Target, a mannose-specific lectin-like protein from Percomorphaceae: MSRNFLSKNDELRRGDYLVSNNKQYKAIFQDDGNFVIYGWKPLWASDTYGSDAVRLCMQADCNLVMYNNCNTPRWSTNSYGPLANMCRLQLTNDGKLVVNKECEEIWSPEKSKGMK

Starting antibody Fv, with its heavy (HC) and light (LC) chains each numbered sequentially: VH: EVQLVESGGNLVQPGGSLRLSCEVSGFTVSSYWMSWVRQAPGQGLEWLSIIRNSGRTYYAESVKDRFTISRPDSKNTLYLQMNSLRAEDTGTYFCARGSNPELGGMDVWGQGTTVTVSS VL: DIQMTQSPSSLSASVGDRVTITCQASQDIIIFLNWYQQKPGKAPKLLIYGASNLQTGVSSKFSGSGSGTHFTLTISSLQPEDIATYYCQQTFDNIWSFGGGTKVEIK

A model of the two together, with the target as the first chain:
Amino acid sequence: MSRNFLSKNDELRRGDYLVSNNKQYKAIFQDDGNFVIYGWKPLWASDTYGSDAVRLCMQADCNLVMYNNCNTPRWSTNSYGPLANMCRLQLTNDGKLVVNKECEEIWSPEKSKGMK
Amino acid sequence: EVQLVESGGNLVQPGGSLRLSCEVSGFTVSSYWMSWVRQAPGQGLEWLSIIRNSGRTYYAESVKDRFTISRPDSKNTLYLQMNSLRAEDTGTYFCARGSNPELGGMDVWGQGTTVTVSS
Amino acid sequence: DIQMTQSPSSLSASVGDRVTITCQASQDIIIFLNWYQQKPGKAPKLLIYGASNLQTGVSSKFSGSGSGTHFTLTISSLQPEDIATYYCQQTFDNIWSFGGGTKVEIK
Repeated sequence: MSRNFLSKNDELRRGDYLVSNNKQYKAIFQDDGNFVIYGWKPLWASDTYGSDAVRLCMQADCNLVMYNNCNTPRWSTNSYGPLANMCRLQLTNDGKLVVNKECEEIWSPEKSKGMK
Repeated sequence: EVQLVESGGNLVQPGGSLRLSCEVSGFTVSSYWMSWVRQAPGQGLEWLSIIRNSGRTYYAESVKDRFTISRPDSKNTLYLQMNSLRAEDTGTYFCARGSNPELGGMDVWGQGTTVTVSS
Repeated sequence: DIQMTQSPSSLSASVGDRVTITCQASQDIIIFLNWYQQKPGKAPKLLIYGASNLQTGVSSKFSGSGSGTHFTLTISSLQPEDIATYYCQQTFDNIWSFGGGTKVEIK
């Protein structure tokens, strides 16, 4: 199932992915624990290759967090805040990831690589 | 050093069942994608199934509900359980390994085992 | 499911010829396209992965190009050992598929 976004309280598991609306970009949470955007080549990665993370969760506090099987966080965008009505991780038609709170972009890879 | 050896191919009647094995050496089966591909006599390659590192499984529509891919942790072996066999399932069955989850291909293949389904 | 169409289905060429095989996807598959060589009676051998990346141990006479829906495999100088059937394969989603194959022969 291909969609360009991950909604509040949803998750990607290893092997799950997002596809941009123009179908030119794919962001996938890989079996090696890395989260990677592919276009004409690999364009961005969370650099979590080799981690034990198994879920990538778009949380209601608008933090995007990778957890292992014991619910230990392994990586996040560090974009947490007060609980929101709308939080989305979106893969744009330019091949970029953004976290949006309501209608405001609160994180992108340009702002930070995320933190482990 | 890295090798895949398929076995279990046989002559079976339509409606029968067969289990194929793929013995793995030189690597741990659960550390890689593992796949089954078949080839009917004189025909092209047909992908059948994968099992990813995570244990998630996927099947071609033509074999969904009839075939089951598995890799028990206690053995370094890949299996394909084939039920409700049909004449069109006749062919050579290969197991294959993928080393890169997304941009890699099936970089190691077995030599194949032959399944014949006929009355 | 994603359909992969290869052309031509067969070709004959002279030793030393440059050979081009094409593969077309029914939808955009970005660069998630692999090429395989299968010699008669043998298992397939991976040549190219991710549209254009040469697999370790494969001759640089093979090259791949393309993205989106149109892909090519090129053999720069055909030799007798290159007689084989060549297959493209998409890995864009978890439901994979092969092209129908291109049988390459020497005149």

Nothing here was measured in a lab: the structures are computed, and every effect is judged from a prediction of the interface.

## Candidate 1

Problem: Do HC R56F, LC I30L and LC F32I make the starting binder stick better?

Solution: No, predicted binding is far worse. Originally, HC Arg56 forms a salt bridge with target Asp16 and a hydrogen bond to the target's Arg14 backbone, neither of which a phenylalanine side chain can supply. LC Ile30 lies against target Gln24, Tyr25, Lys26 and Gly39, and LC Phe32 against target Lys26 and Tyr38. The variant has no reliable pose, so blame cannot be divided. The starting sequence remains the working design.

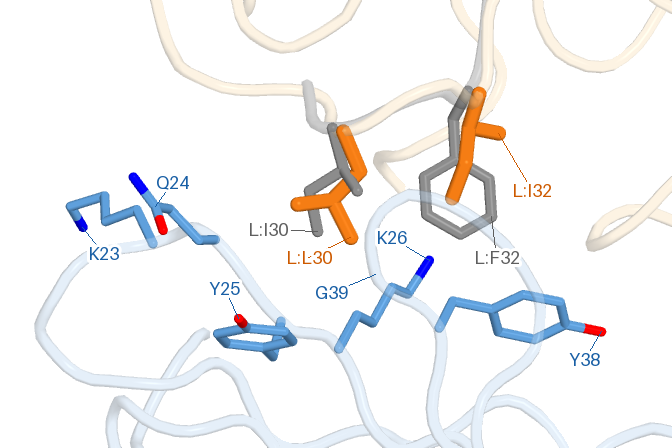
LC I30L and F32I laid onto the earlier pose near target Gln24, Lys26 and Tyr38, with old side chains gray, new ones orange and target residues blue. Throughout, dashed lines are the polar contacts of just the one model drawn; the description keeps to bonds found in a majority of the models.

## Candidate 2

Problem: Is the variant with HC R56V, LC I31K and LC N94D worth pursuing?

Solution: No, it is predicted to bind much worse. Valine cannot reproduce HC Arg56's polar bonds, and lysine brings a charge to where LC Ile31 rests on target Trp40. LC Asn94 only grazes target Gly15. The first two swaps seem likelier causes, but no dependable pose emerges to check this.

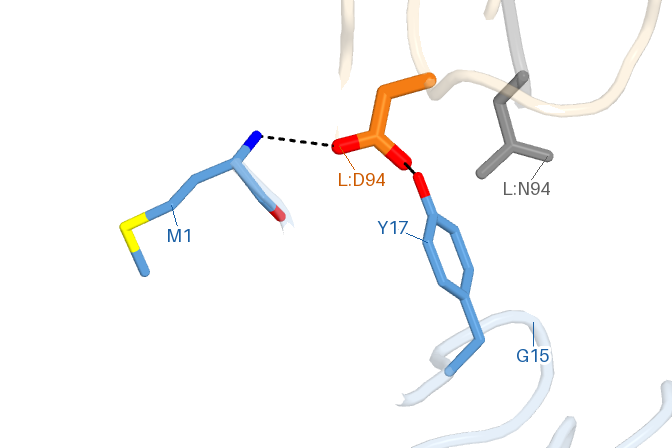
LC N94D with target Met1, Gly15 and Tyr17.

## Candidate 3

Problem: Do HC N53F, HC E102I and LC I30M weaken the hold on the target?

Solution: Yes, the predicted hold drops sharply. HC Phe53 still meets target Asp31, and LC Met30 keeps isoleucine's partners. HC Ile102 packs against target Ile28, Gln30 and Tyr38 as glutamate did, without the salt bridge to target Lys26. HC Arg56 gains contact with target Arg13, while HC Leu103 loses target Pro42 and LC Asp28 loses target Lys23. These shifts do not single out a cause.

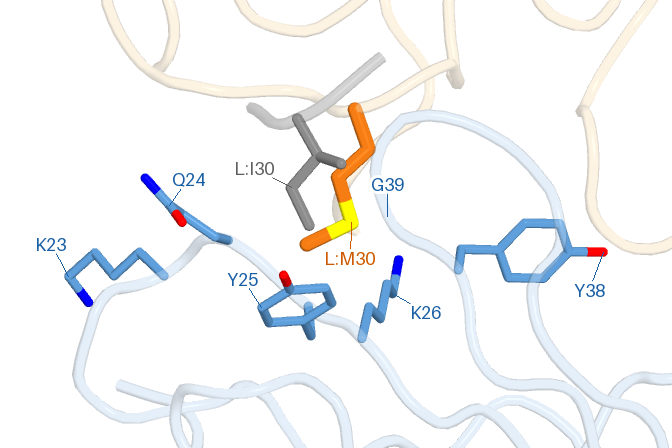
LC I30M with target Gln24, Tyr25, Lys26 and Gly39.

## Candidate 4

Problem: Do LC I31L and LC F32L improve binding?

Solution: No, the model predicts a large loss. LC Leu31 extends its contacts from target Trp40 to Gly39 and Lys41, but LC Leu32 gives up target Tyr38 and only brushes Lys26. HC Trp33 also loses its hydrogen bond to target Asp31. Perhaps leucine, though hydrophobic, cannot replace the broad face of the LC Phe32 ring.

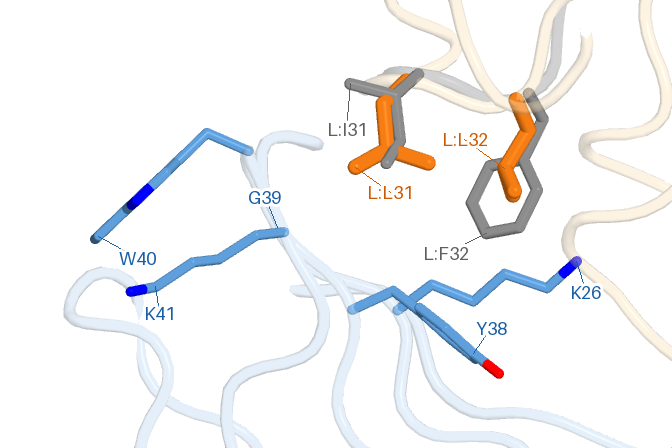
LC I31L and F32L with target Lys26, Tyr38 and Trp40.

## Candidate 5

Problem: Is the pairing of HC E102L and LC D93V worth taking further?

Solution: No, its predicted binding is far poorer, with no trustworthy pose. Both swaps trade an acid for a hydrophobic side chain. HC Glu102 sits among target Lys26, Ile28, Gln30 and Tyr38, whereas LC Asp93 hardly reaches target Tyr17. Leucine may fit badly in the closer setting, but the swaps are not tested separately.

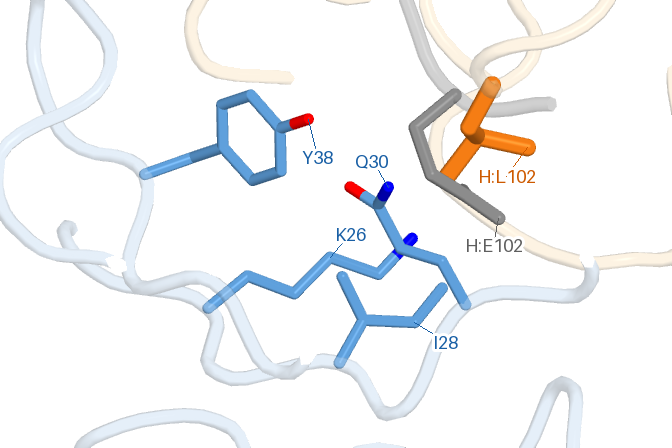
HC E102L with target Lys26, Ile28, Gln30 and Tyr38.

## Candidate 6

Problem: Does HC E102G loosen the binder's grip?

Solution: No, the predicted grip becomes firmer. Glycine surrenders the salt bridge to target Lys26 and only skims Gln30 and Tyr38. HC Leu103 loses target Pro42, while HC Trp33 adds packing against target Asp31. The salt bridge is evidently dispensable. Removing the side chain may relieve crowding or free the HC CDR3 backbone, which would also fit the poor results with isoleucine and leucine here. This becomes the working design.

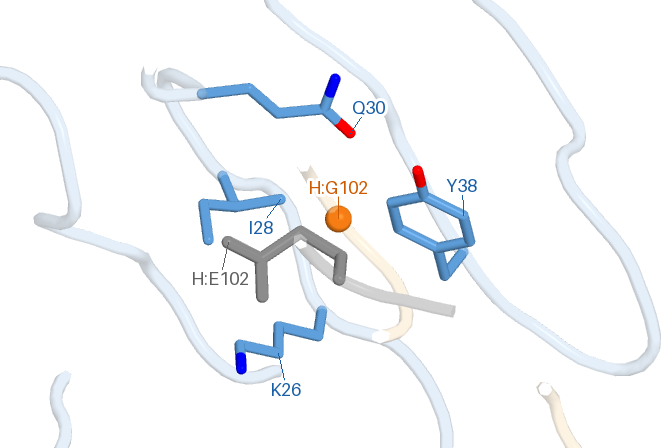
HC E102G with target Lys26, Ile28, Gln30 and Tyr38.

## Candidate 7

Problem: Do HC G102D and LC I31F help the binder stick?

Solution: No, binding is predicted to be much weaker. Aspartate puts a side chain back beside target Gln30 and Tyr38, and phenylalanine enlarges the residue resting on target Trp40. Either could crowd the interface, though there is no credible pose to show it.

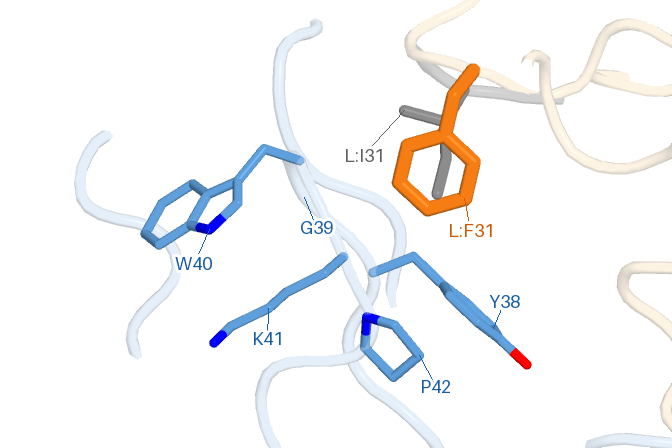
LC I31F with target Tyr38, Gly39, Trp40 and Lys41.

## Candidate 8

Problem: Does the variant with LC F32Y, LC F92E and LC D93G merit pursuit?

Solution: No, predicted binding falls steeply, and the pose is uncertain. In the working design, LC Phe92 packs against target Val19 and Lys26 and hydrogen-bonds to Lys26 through its backbone. Glutamate might pair with that lysine, but offers valine a poor nonpolar partner. The hydroxyl added at LC 32, near target Tyr38, and the more flexible glycine at LC 93 could also contribute.

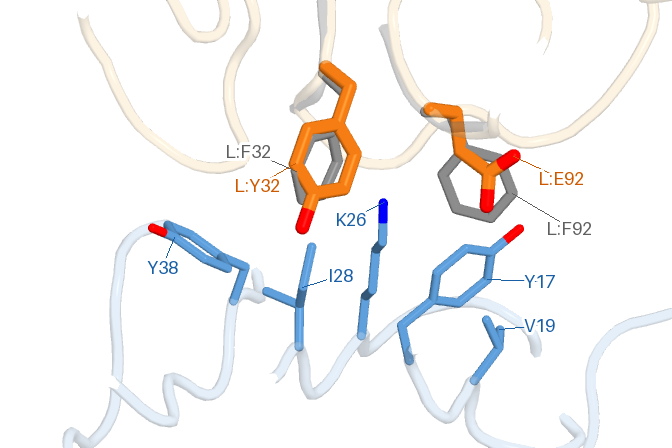
LC F32Y and F92E laid onto the earlier pose near target Val19, Lys26 and Tyr38.

## Candidate 9

Problem: Do HC W33H, LC I30D and LC I31S reduce the hold?

Solution: Yes, the expected hold is greatly reduced, and no pose can be trusted. Histidine shrinks the ring that packs against and hydrogen-bonds to target Asp31. Aspartate and serine replace the two isoleucines covering target Gln24 to Lys26, Gly39 and Trp40. Losing that nonpolar cover is a plausible, unisolated cause.

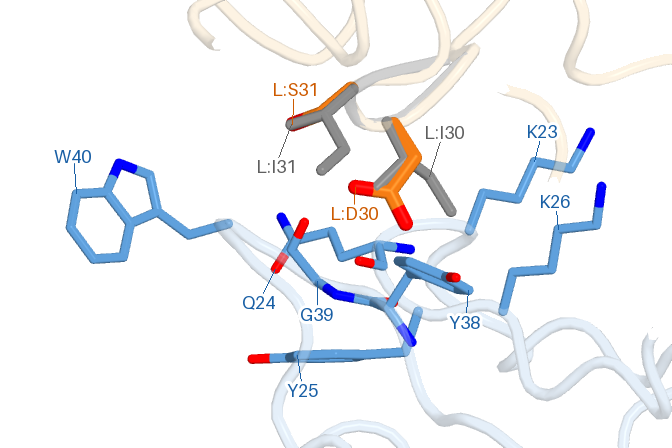
LC I30D and I31S laid onto the earlier pose near target Tyr25, Lys26 and Trp40.

## Candidate 10

Problem: Does LC I30M alone make the binder stick better?

Solution: No, predicted binding stays roughly where it was. Methionine keeps target Gln24, Tyr25 and Lys26 but loses Gly39. LC Asp28 loses target Lys23, while HC Arg56 no longer sits near the like-charged target Arg13. A flexible hydrophobic chain seems acceptable here, suggesting that candidate 3 suffered from its HC swaps. The working design keeps isoleucine.

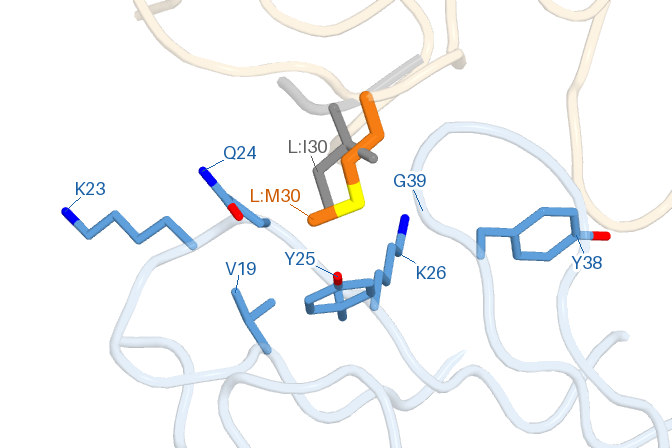
LC I30M with target Gln24, Tyr25, Lys26 and Gly39.

## Candidate 11

Problem: Is the combination of HC N53I and LC D28E worth pursuing?

Solution: Yes, it is predicted to bind better. HC Ile53 packs against target Asp31, as asparagine did. LC Glu28, one carbon longer than aspartate, keeps target Lys23 and adds a hydrogen bond to target Gln24. The like-charge approach of HC Arg56 to target Arg13 also disappears. Neither swap can be credited alone, and both enter the working design.

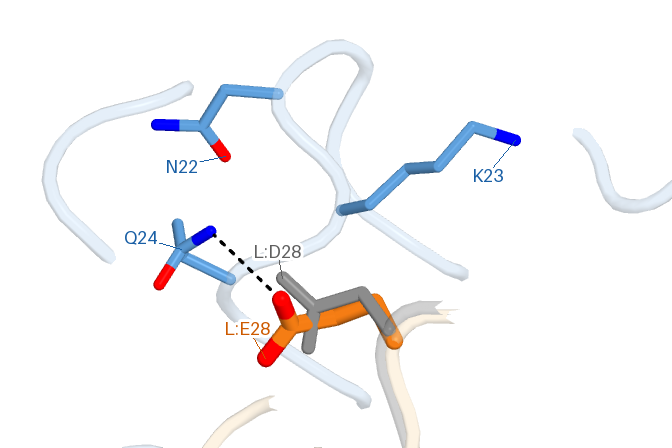
LC D28E with target Asn22, Lys23 and Gln24.

## Candidate 12

Problem: Do HC R56W, LC I30Q and LC I31Q weaken the grip?

Solution: Yes, the computed grip is far weaker, and the binder docks differently. HC Trp56 abandons target Arg14 and Asp16 for Arg3, Leu6, Leu12 and Leu18. LC Gln30 hydrogen-bonds to the backbone of target Gln24 and Gly39, while LC Gln31 leaves target Trp40 and Lys41 and scarcely reaches Tyr38. The new contacts apparently cannot make up for the old ones.

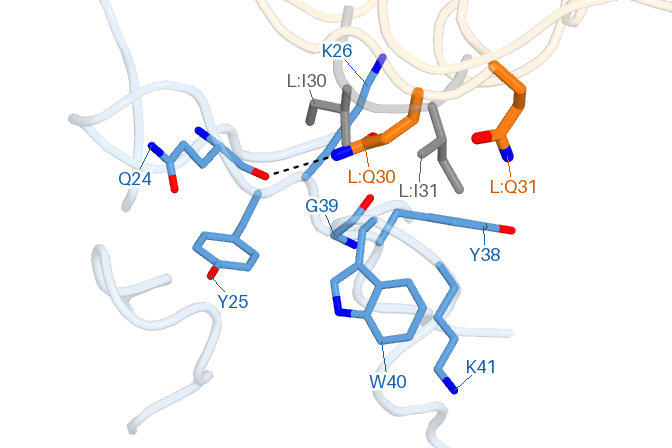
LC I30Q and I31Q with target Gln24, Tyr38, Gly39 and Trp40.

## Candidate 13

Problem: Does LC I30M improve binding in the current working design?

Solution: No, the prediction is essentially unchanged. This time methionine keeps all of isoleucine's partners, target Gln24, Tyr25, Lys26 and Gly39. Similar chemistry on the same surface seems to offer no advantage, so isoleucine stays.

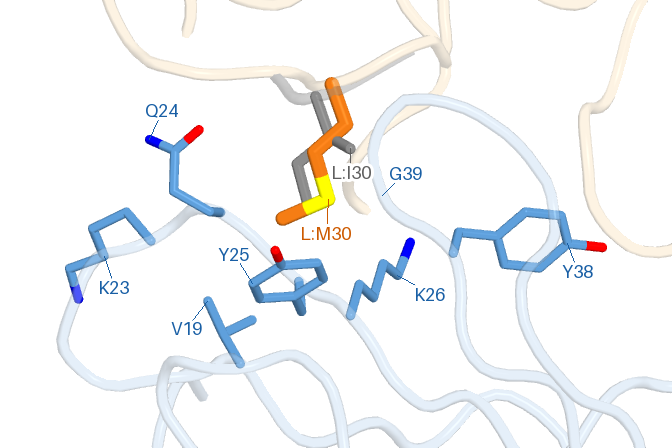
LC I30M with target Lys23 to Lys26 and Gly39.

## Candidate 14

Problem: Is the variant with HC W33P, LC E28I and LC D93Q worth taking further?

Solution: Yes, its predicted binding is stronger. HC Pro33 loses tryptophan's hydrogen bond to target Asp31 and only grazes it. LC Ile28 keeps target Lys23 but drops the hydrogen bond to Gln24. LC Gln93, like aspartate, hardly meets target Tyr17. The contacts do not explain the gain, although they show that the design can do without both hydrogen bonds. All three swaps join the working design.

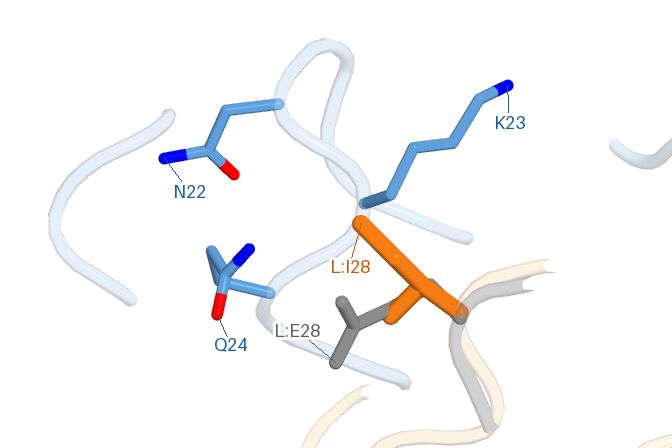
LC E28I with target Asn22, Lys23 and Gln24.

## Candidate 15

Problem: Does LC F32N reduce how well the binder holds on?

Solution: Yes, the predicted hold is reduced. Small, polar asparagine loses target Tyr38 and only brushes Lys26. LC Phe92 loses target Val19 and HC Arg52 loses its packing on target Asp31, although HC Pro101 gains target Gln30. This single swap suggests that the ring both covers the target and steadies other contacts. Phenylalanine stays.

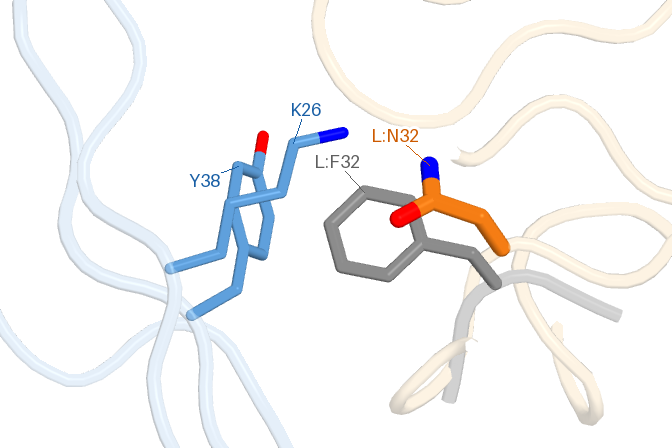
LC F32N with target Lys26 and Tyr38.

## Candidate 16

Problem: Do HC R52N and HC L103F make the binder stick better?

Solution: No, predicted binding is about the same. HC Asn52 loses arginine's salt bridge to target Asp31 and finds no stable partner, while HC Phe103 rests on target Tyr38 as leucine did. New contacts may compensate: HC Pro33, Ser54 and Pro101 meet target Asp31, Arg13 and Gln30, respectively. Neither swap is kept.

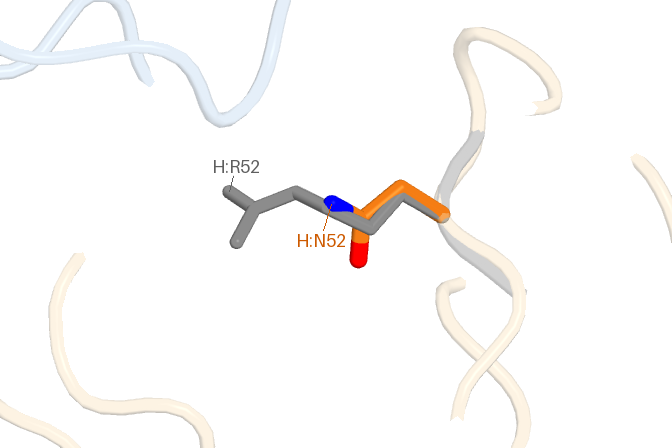
HC R52N, with the old binder laid onto the new pose and no target residue near enough to draw.

## What the predictions favor

Candidate 14 is the best design, carrying HC W33P, N53I and E102G with LC D28I and D93Q. It has a confidently modelled interface and far better predicted binding than the start.

Final sequence: VH: EVQLVESGGNLVQPGGSLRLSCEVSGFTVSSYPMSWVRQAPGQGLEWLSIIRISGRTYYAESVKDRFTISRPDSKNTLYLQMNSLRAEDTGTYFCARGSNPGLGGMDVWGQGTTVTVSS VL: DIQMTQSPSSLSASVGDRVTITCQASQIIIIFLNWYQQKPGKAPKLLIYGASNLQTGVSSKFSGSGSGTHFTLTISSLQPEDIATYYCQQTFQNIWSFGGGTKVEIK

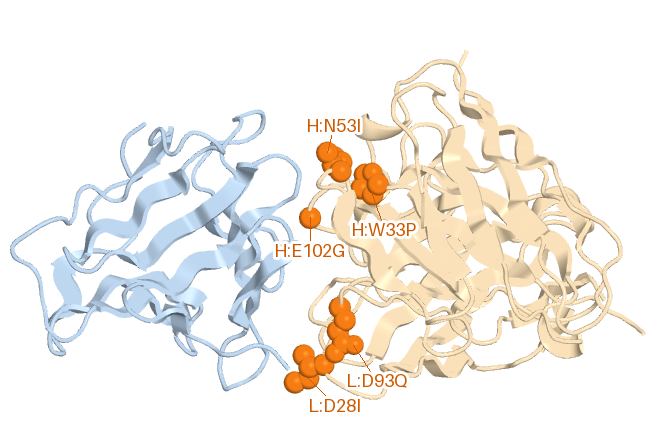
The final complex, with the target pale blue, the binder pale orange and side chains that differ from the start as orange spheres.

The predictions favor a hydrophobic LC surface over the target's strands and adjoining loops. LC Phe32 on target Lys26 and Tyr38 has the most direct support, alongside LC Phe92 on target Val19 and Lys26. LC 30 accepts isoleucine or methionine against target Gln24 to Lys26, and LC Ile31 covers target Trp40 and Lys41.

On the HC, they favor glycine at 102, leucine or phenylalanine at 103 against target Tyr38, and Arg56 bonded to target Arg14 and Asp16. HC Arg52 and Ile53 meet target Asp31, though that salt bridge appears replaceable.

They argue against shrinking LC Phe32, making LC 30, 31 or 92 polar, restoring a side chain at HC 102, or replacing HC Arg56. Much of this evidence comes from combined swaps, so only the Phe32 and Gly102 preferences rest on single changes.